# Designing a nanobody against the RusA endodeoxyribonuclease: a residue-by-residue review

The most distinctive residue of this site is a glutamate on a helix near the target's C-terminal end. It sits among alanines, leucines and valines, and the starting binder surrounds it with polar side chains and one lysine. The target is the endodeoxyribonuclease RusA from Roseobacteraceae, an enzyme family known for cutting Holliday junctions. The binder is a nanobody.

The structures below, and every gain or loss in binding, are a computational model's predictions, not observations.

Target sequence: MFECVFPLTFAVQGTPVSSKAKKSKQPWMDAVASAATEALPQHWMPTDAVLSLTIYDFPSDAPQGDVDNIIKRIQDAIKGVVCVDDRQITRVVAQRFLPEDYETKYELPDLVAEALVNDPPFVYICVTDTPWSEAR

Starting nanobody sequence: QVQLQESGGGLVQPGGSLRLSCAASGSIFSKNSMGWYRQTPGNQRELVATIGTSGRTYYADSLKGRFTISRENAENTVYLQMNSLKPEDTAIYYCKYLPVLGGSYGVAYWGQGTQVTVSS

The predicted pose of the binder on its target:
Amino acid sequence: MFECVFPLTFAVQGTPVSSKAKKSKQPWMDAVASAATEALPQHWMPTDAVLSLTIYDFPSDAPQGDVDNIIKRIQDAIKGVVCVDDRQITRVVAQRFLPEDYETKYELPDLVAEALVNDPPFVYICVTDTPWSEAR
Amino acid sequence: QVQLQESGGGLVQPGGSLRLSCAASGSIFSKNSMGWYRQTPGNQRELVATIGTSGRTYYADSLKGRFTISRENAENTVYLQMNSLKPEDTAIYYCKYLPVLGGSYGVAYWGQGTQVTVSS
């Protein structure tokens, strides 16, 4: 019997490491991988399915660098954990939310709401196997 | 472990008010969120409001302006003031406690639930 895992959602505390940053990437990538593992069923075998990746970034103060610079390290971190190869990820959405954007304007997923009241910075990650789920 | 003691539910007429409270005891983490979810028969629990130890709050859109969440950190107690109650607010209200563990989010604890009934 095939267990339905997607959408796979999790939050990671901290500031995402930019692909252009000089500081070490490994602590961030370890945090992402650990959060993904905790959200997955026990004994999960990485999937070979076609995937969409959504990244919502919630910084605590003015972010350094462009929002798209946070994508690669997150993709690398879920490779070998969620999926076999990051080439399976055929759609990526990265969106940064500043405090004035999310405190008054949006109905948030429960996980985001809980992470938010425990204060930024954090990243919300959603992996789906439905390529059109967020298209208009 | 964490134990949650809920109180304050009951029967109220439309337009009335209730104040829910929930006290957490046991192995309390210094950083955490506490909040309220509600559930009607046949539906999933839905978030009503949550508040962190810093005092930051979140309210579900449908409830803004009628409900106020607050907390007393020294007593690890969260309150939900519910005003202008409507029949659609009838539900079992559950207290939730969520610890934050060294940069990660721990396992949530849930109260037993308290019934709120708004007479039709």
């Amino acid at each position: 019997m095939f267990e339905c895992v997607f959408p796979l959602t999790f939050a990671v505390q901290g500031t995402p490491v930019s692909s252009k940053a000089k500081k070490s990437k490994q602590p961030w990538m370890d945090a992402v991988a650990s959060a993904a593992t905790e959200a997955l069923p026990q004994h999960w075998m990485p999937t070979d399915a076609v995937l969409s990746l959504t990244i919502y970034d919630f910084p605590s103060d003015a972010p350094q660098g462009d929002v798209d610079n946070i994508i690669k390290r997150i993709q690398d971190a879920i490779k070998g954990v969620v999926c076999v190869d990051d080439r399976q990820i055929t759609r990526v959405v990265a969106q940064r939310f500043l405090p004035e954007d999310y405190e008054t304007k949006y109905e948030l997923p429960d996980l985001v709401a809980e992470a938010l009241v425990n204060d930024p910075p954090f990243v919300y990650i959603c992996v789906t196997d439905t390529p059109w789920s967020e298209a208009r | 472990q964490v134990q949650l003691q809920e109180s304050g539910g009951g029967l109220v007429q439309p337009g009335g008010s209730l104040r829910l409270s929930c006290a957490a005891s046991g192995s309390i983490f210094s950083k955490n969120s506490m909040g309220w979810y509600r559930q009607t028969p046949g539906n999933q629990r839905e978030l009503v409001a949550t508040i962190g130890t810093s005092g930051r709050t979140y309210y579900a859109d449908s409830l803004k302006g009628r409900f106020t969440i607050s907390r007393e950190n020294a007593e690890n107690t969260v309150y939900l003031q519910m005003n202008s109650l409507k029949p659609e607010d009838t539900a079992i209200y559950y207290c939730k406690y969520l610890p934050v563990l060294g940069g990660s989010y721990g396992v949530a604890y849930w109260g037993q639930g308290t019934q709120v009934t708004v007479s039709s």

Numbering is sequential along each chain, so binder positions may differ from standard antibody schemes.

That glutamate is target E114. In the starting model, binder residues S33, Y37, T50 and K96 all bond to it, K96 through a salt bridge. To one side, binder R56 reaches target E103 and D119, while Y58 lies on target L108 and A113. On the other side, CDR3 runs along the target strand containing A11 and Q13, near a second helix that carries A35 and E38.

## CDR2 and CDR1 over E114

The first design makes the substitution T50→R. T50, in CDR2, hydrogen-bonds to target E114 and rests against E114 and V117. The change is predicted to be highly damaging, and the incumbent, still the starting design, stays. The model finds no placement it trusts for R50. Charge alone should suit E114, so the likelier problem is size: arginine is much bulkier than the threonine that fits here.

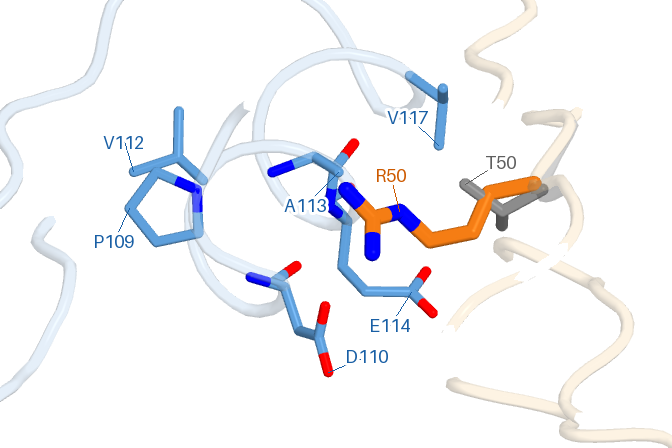
T50→R, with the old side chain in gray, the new one in orange and target residues including E114 and V117 in blue, the variant laid onto the earlier design's pose. Dashes in these pictures mark polar contacts in a single prediction; the description keeps to bonds found in a majority of the models.

Next comes S33→V in CDR1. S33 hydrogen-bonds to target E114 and N118. Predicted binding is far weaker, so the incumbent is unchanged. V33 has no dependable modelled position. A plausible reason is polarity: valine's side chain cannot hydrogen-bond, and both of these neighbors are polar.

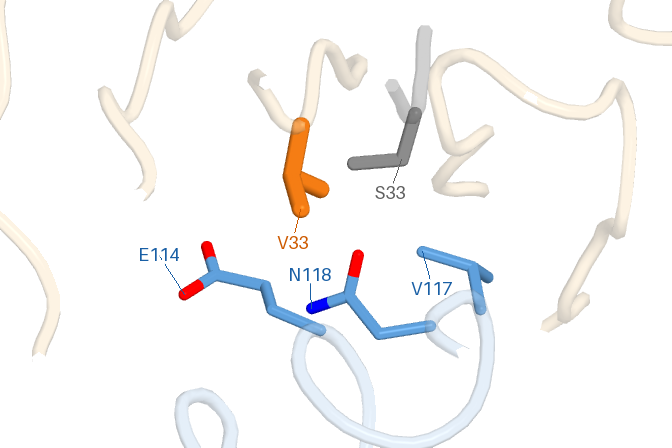
S33→V beside target residues E114, V117 and N118.

## CDR3 opposite E38

The substitution L101→N falls in the middle of CDR3, where L101 makes no lasting contact with the target. Predicted affinity is higher, and N101 is carried forward in a new incumbent. N101 now hydrogen-bonds to target E38, which probably suits a polar side chain better than a greasy one. Small shifts appear elsewhere too: binder S33 now rests on E114, the backbone of T53 bonds to N118, and V100 moves from N118 to Q13.

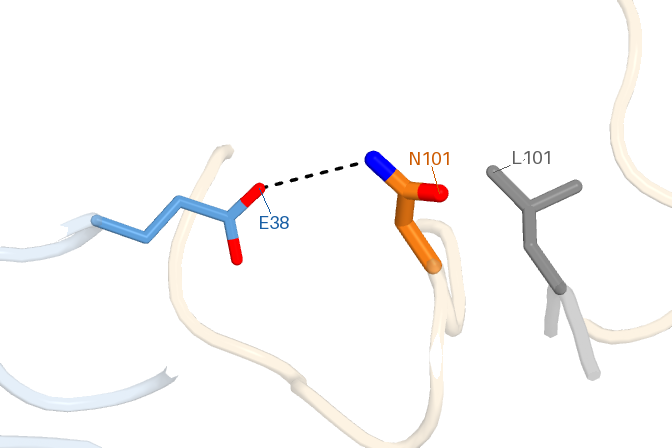
L101→N facing target residue E38.

## CDR2 from D119 to L108

S54→R changes a CDR2 residue that, in the incumbent, only grazes target V117. This one is predicted to be tolerated, with binding about level, so the incumbent keeps S54. R54 does form a salt bridge with target D119, as opposite charges would allow, yet the contacts do not explain why this brings no predicted gain.

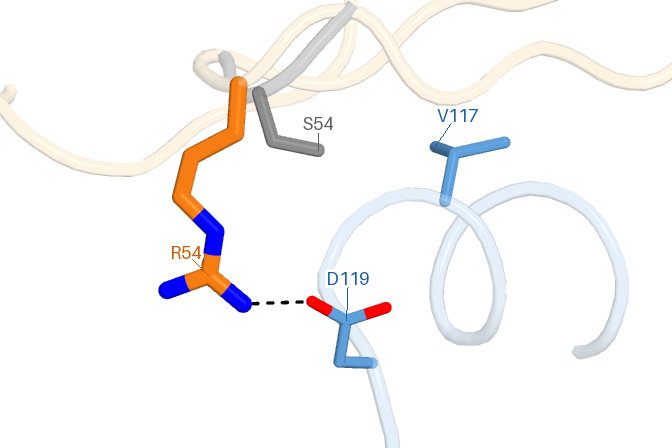
S54→R near target residues V117 and D119.

Y58→D tests the far end of CDR2, where the tyrosine lies against target L108 and A113. The modelled interface deteriorates badly, and the incumbent stands. D58 cannot be placed with any confidence. Aspartate gives up a broad aromatic ring for a short, charged group, likely a poor match for a leucine and an alanine.

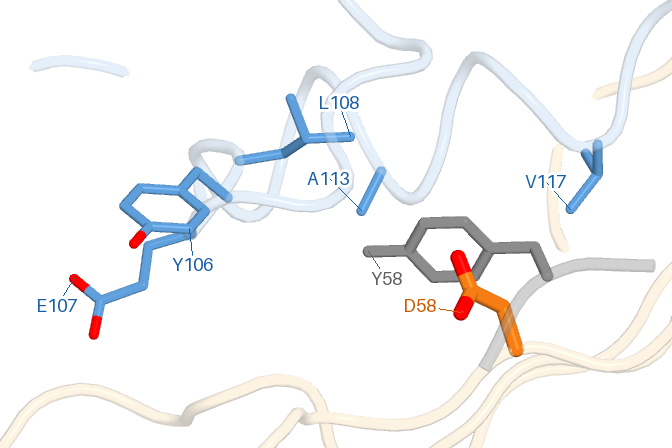
Y58→D near target residues E107, L108 and A113.

## CDR3 along Q13 and the E38 helix

Two CDR3 substitutions arrive together: N101→R and G103→R. N101 hydrogen-bonds to target E38, while G103 pairs with target Q13, backbone to backbone. The pair is predicted to be advantageous, and both arginines enter the new incumbent. R103 keeps the backbone pairing, and its side chain adds a hydrogen bond to the backbone of Q13 and contact with target A31. R101, by contrast, makes only slight contact with E38 in this model. The new contacts therefore lie mostly at R103, but the two changes were never separated, so neither can claim the improvement.

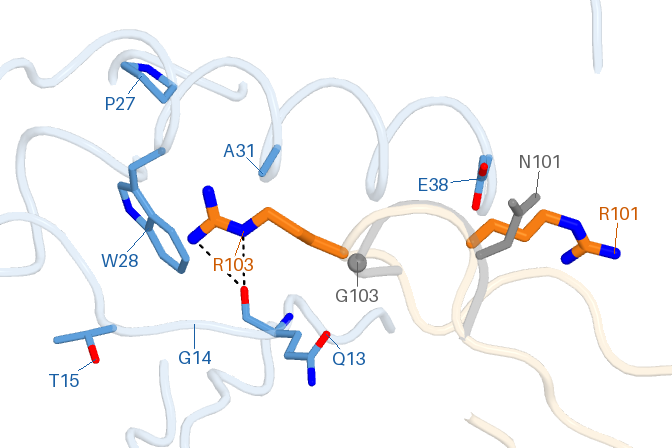
N101→R and G103→R near target residues Q13, A31 and E38.

The following design pairs R56→W in CDR2 with S104→L in CDR3. R56 forms salt bridges with target E103 and D119 and lies on V117; S104 touches target A35 and hydrogen-bonds to E38. Together they are expected to hurt severely, and the incumbent is kept. Neither new side chain settles into a credible position. Both substitutions remove groups that were bonded to acidic residues, which may be the cause, though their separate effects are unknown.

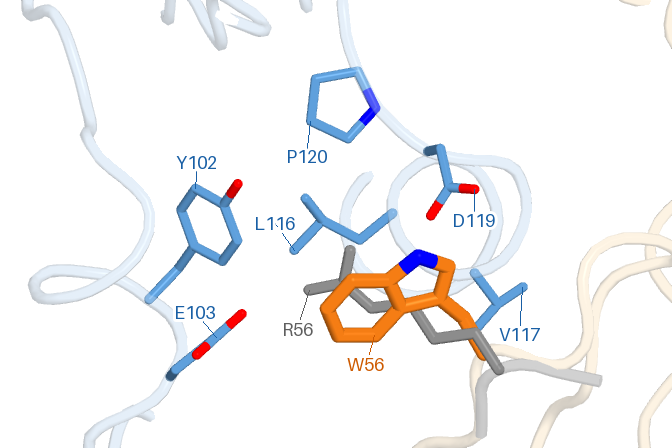
R56→W near target residues E103, V117 and D119, the variant laid onto the earlier design's pose.

## S33 in CDR1, revisited

S33→D returns to the serine that, in the incumbent, rests against target E114. Predicted affinity is much lower, leaving the incumbent in place. The model offers no reliable pose for D33. Here the side chain stays polar but becomes negatively charged, and repulsion from E114 is a reasonable inference. Taken with the valine result, position 33 seems to need a side chain that is both polar and uncharged.

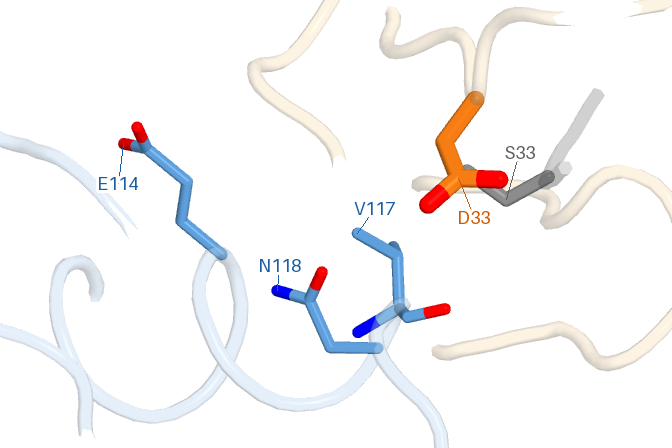
S33→D beside target residues E114, V117 and N118.

## Y105, Y58 and R56

Y105→V acts near the end of CDR3. The tyrosine's backbone pairs with that of target A11, and the residue lies across A11, Q13 and A115. Predicted binding is far weaker, and Y105 remains in the incumbent. V105 has no trustworthy placement. Valine is much smaller and lacks an aromatic ring, so it probably covers too little of this surface.

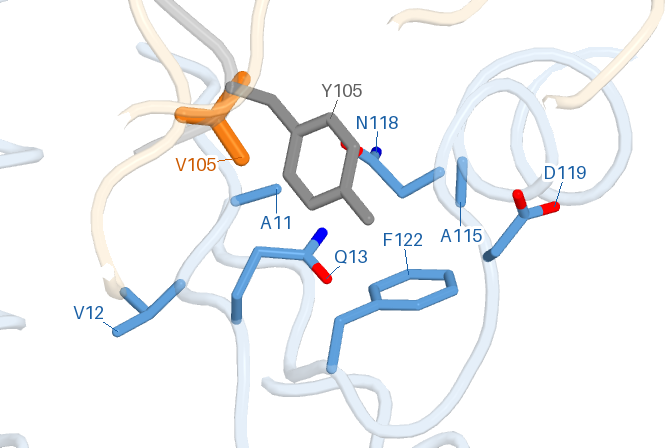
Y105→V near target residues A11, Q13 and A115.

Another CDR2 pair follows: S54→G and Y58→H. S54 brushes target V117 and D119, and Y58 lies on L108 and A113. The modelled interface deteriorates sharply, so neither change is adopted. H58 still touches L108 and A113, and adds L116, but the whole binder shifts. Contacts from K31 and the N32 backbone to target N118 are lost, as is Y37 against D110; R56 gains contact with P120, and S104 bonds to the backbone of T9. The loss around CDR1 may matter more than anything at position 58 itself, and the pairing leaves the cause open.

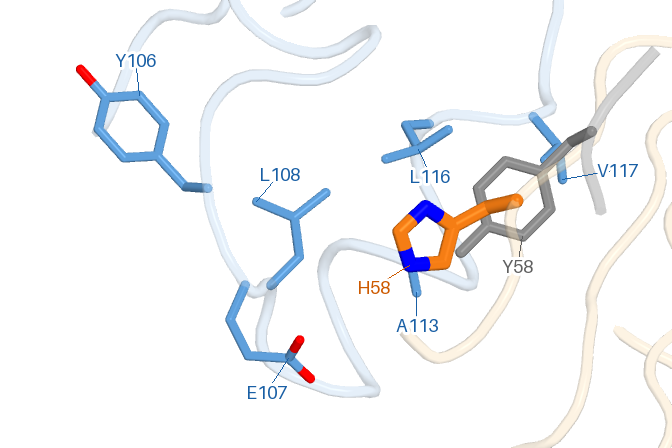
Y58→H near target residues L108, A113 and L116.

R56→Y and Y105→M are then tried together. R56 holds its salt bridges to target E103 and D119 and its contact with V117; Y105 spans A11, Q13 and A115. The combination is predicted to be very damaging, and the incumbent survives. No confident position emerges for either Y56 or M105. One change removes a positive charge near two acids and the other removes an aromatic ring; either loss could contribute, and this design cannot say which dominates.

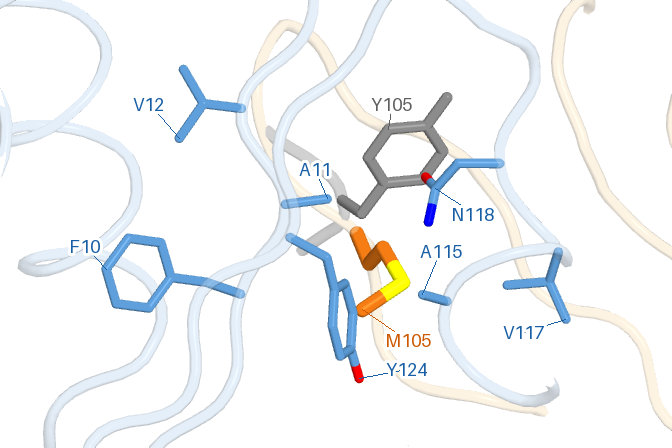
Y105→M near target residues A11, V12 and A115.

## CDR3 beside A39

G106→A adds a single methyl group late in CDR3, where G106 only skims target E38. The substitution is expected to help, and A106 joins R101 and R103 in the new incumbent. A106 now rests against both E38 and A39, while Y58 loses its contact with L108. The extra methyl probably fills a little space beside the helix without demanding much room.

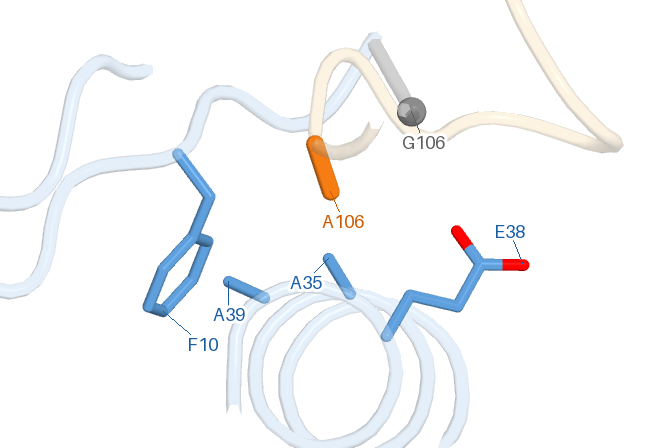
G106→A near target residues A35, E38 and A39.

## The middle of CDR2

I51→W and G52→V enlarge two adjacent CDR2 residues. I51 makes only light contact with target V117, and G52 with V117 and N118. Together they are predicted to be heavily damaging, and the incumbent is retained. Neither W51 nor V52 gets a believable pose. Added bulk in a closely spaced part of the loop is the likely difficulty, but which residue causes more of it is unresolved.

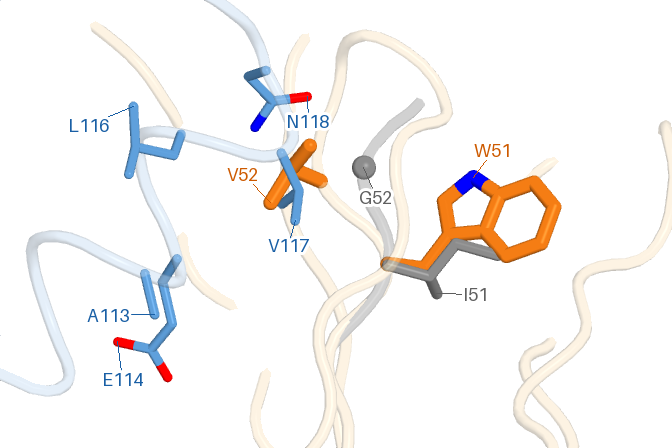
I51→W and G52→V near target residues E114, V117 and N118, the variant laid onto the earlier design's pose.

## CDR3 and T50 around the central helix

L98→F and S104→L both alter CDR3. L98 lies against target E114; S104 touches A35 and hydrogen-bonds to E38. Predicted affinity falls steeply, and the incumbent holds. F98 keeps its contact with E114, whereas L104 leaves A35 and E38 and only grazes V12 and Q13. Contacts from S33 to E114, L47 to D110 and the T53 backbone to N118 also disappear. Losing the polar serine is a plausible contributor, but the effect of F98 is not isolated.

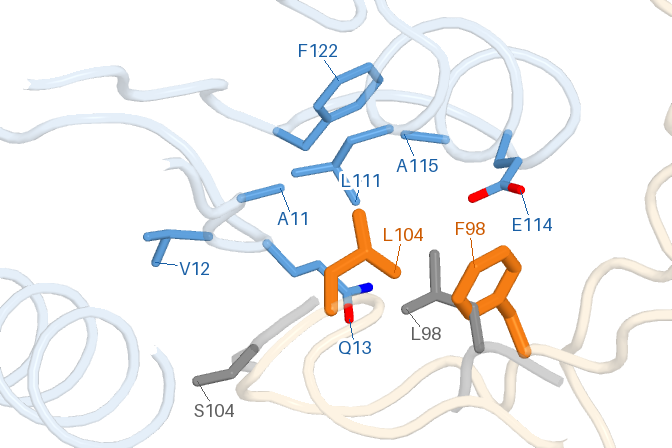
L98→F and S104→L near target residues V12, Q13 and E114.

T50→S is combined with Y105→F. T50 lies on target E114 and V117, and Y105 covers A11, Q13 and A115. Predicted binding is weaker, though the drop is less drastic than with the other changes tried at either position, and the incumbent is unchanged. F105 preserves every listed contact of the tyrosine, while S50 merely skims E114 and V117. R103 gains contact with Q13, but V100 loses its own, and R101 loses a salt bridge to E38. Serine's smaller size may explain the weaker contact at position 50; the overall decline cannot be assigned to one substitution.

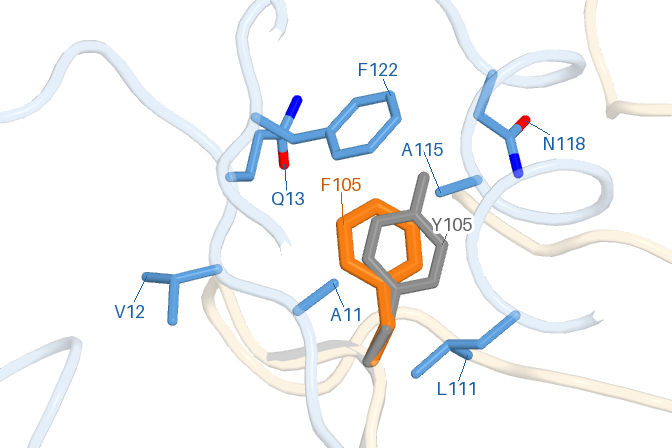
Y105→F near target residues A11, Q13 and A115.

## The best design and what this target wants

The best design is the incumbent carrying L101→R, G103→R and G106→A relative to the start. Its predicted gain over the starting nanobody is large, and the model is confident in its interface.

Final nanobody sequence: QVQLQESGGGLVQPGGSLRLSCAASGSIFSKNSMGWYRQTPGNQRELVATIGTSGRTYYADSLKGRFTISRENAENTVYLQMNSLKPEDTAIYYCKYLPVRGRSYAVAYWGQGTQVTVSS

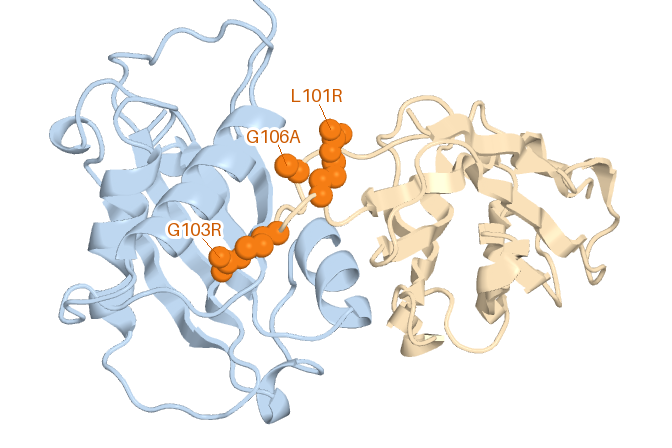
The whole final complex, with the target in pale blue, the binder in pale orange and the side chains that differ from the start as orange spheres.

Around target E114, the predictions favor a small, polar, uncharged residue at binder position 33 and threonine at 50. Arginine at 50 is predicted to be very harmful; serine there is doubtful, having been tried only alongside another change. K96 supplies the positive charge facing E114 and was never varied.

Along the target strand from A11 to Q13, they favor a large aromatic at 105. Tyrosine is the safe choice: phenylalanine keeps its contacts, but its own effect is unknown. Arginine at 103 adds side-chain contact with Q13 and A31. Near E38, polar or positively charged residues look suitable at 101, serine is worth keeping at 104, and alanine is favored over glycine at 106.

On the CDR2 side, the predictions favor keeping tyrosine at 58 against A113 and arginine at 56 near D119 and V117, although the replacements at 56 were always tested in pairs. Position 54 appears permissive toward arginine.

What to avoid, on these predictions, is negative charge beside E114, loss of the aromatic ring at 105, and a small acid at 58. Added bulk at 51 and 52 together also looks unwise, as does leucine at 104, with the caution that neither was tested in isolation.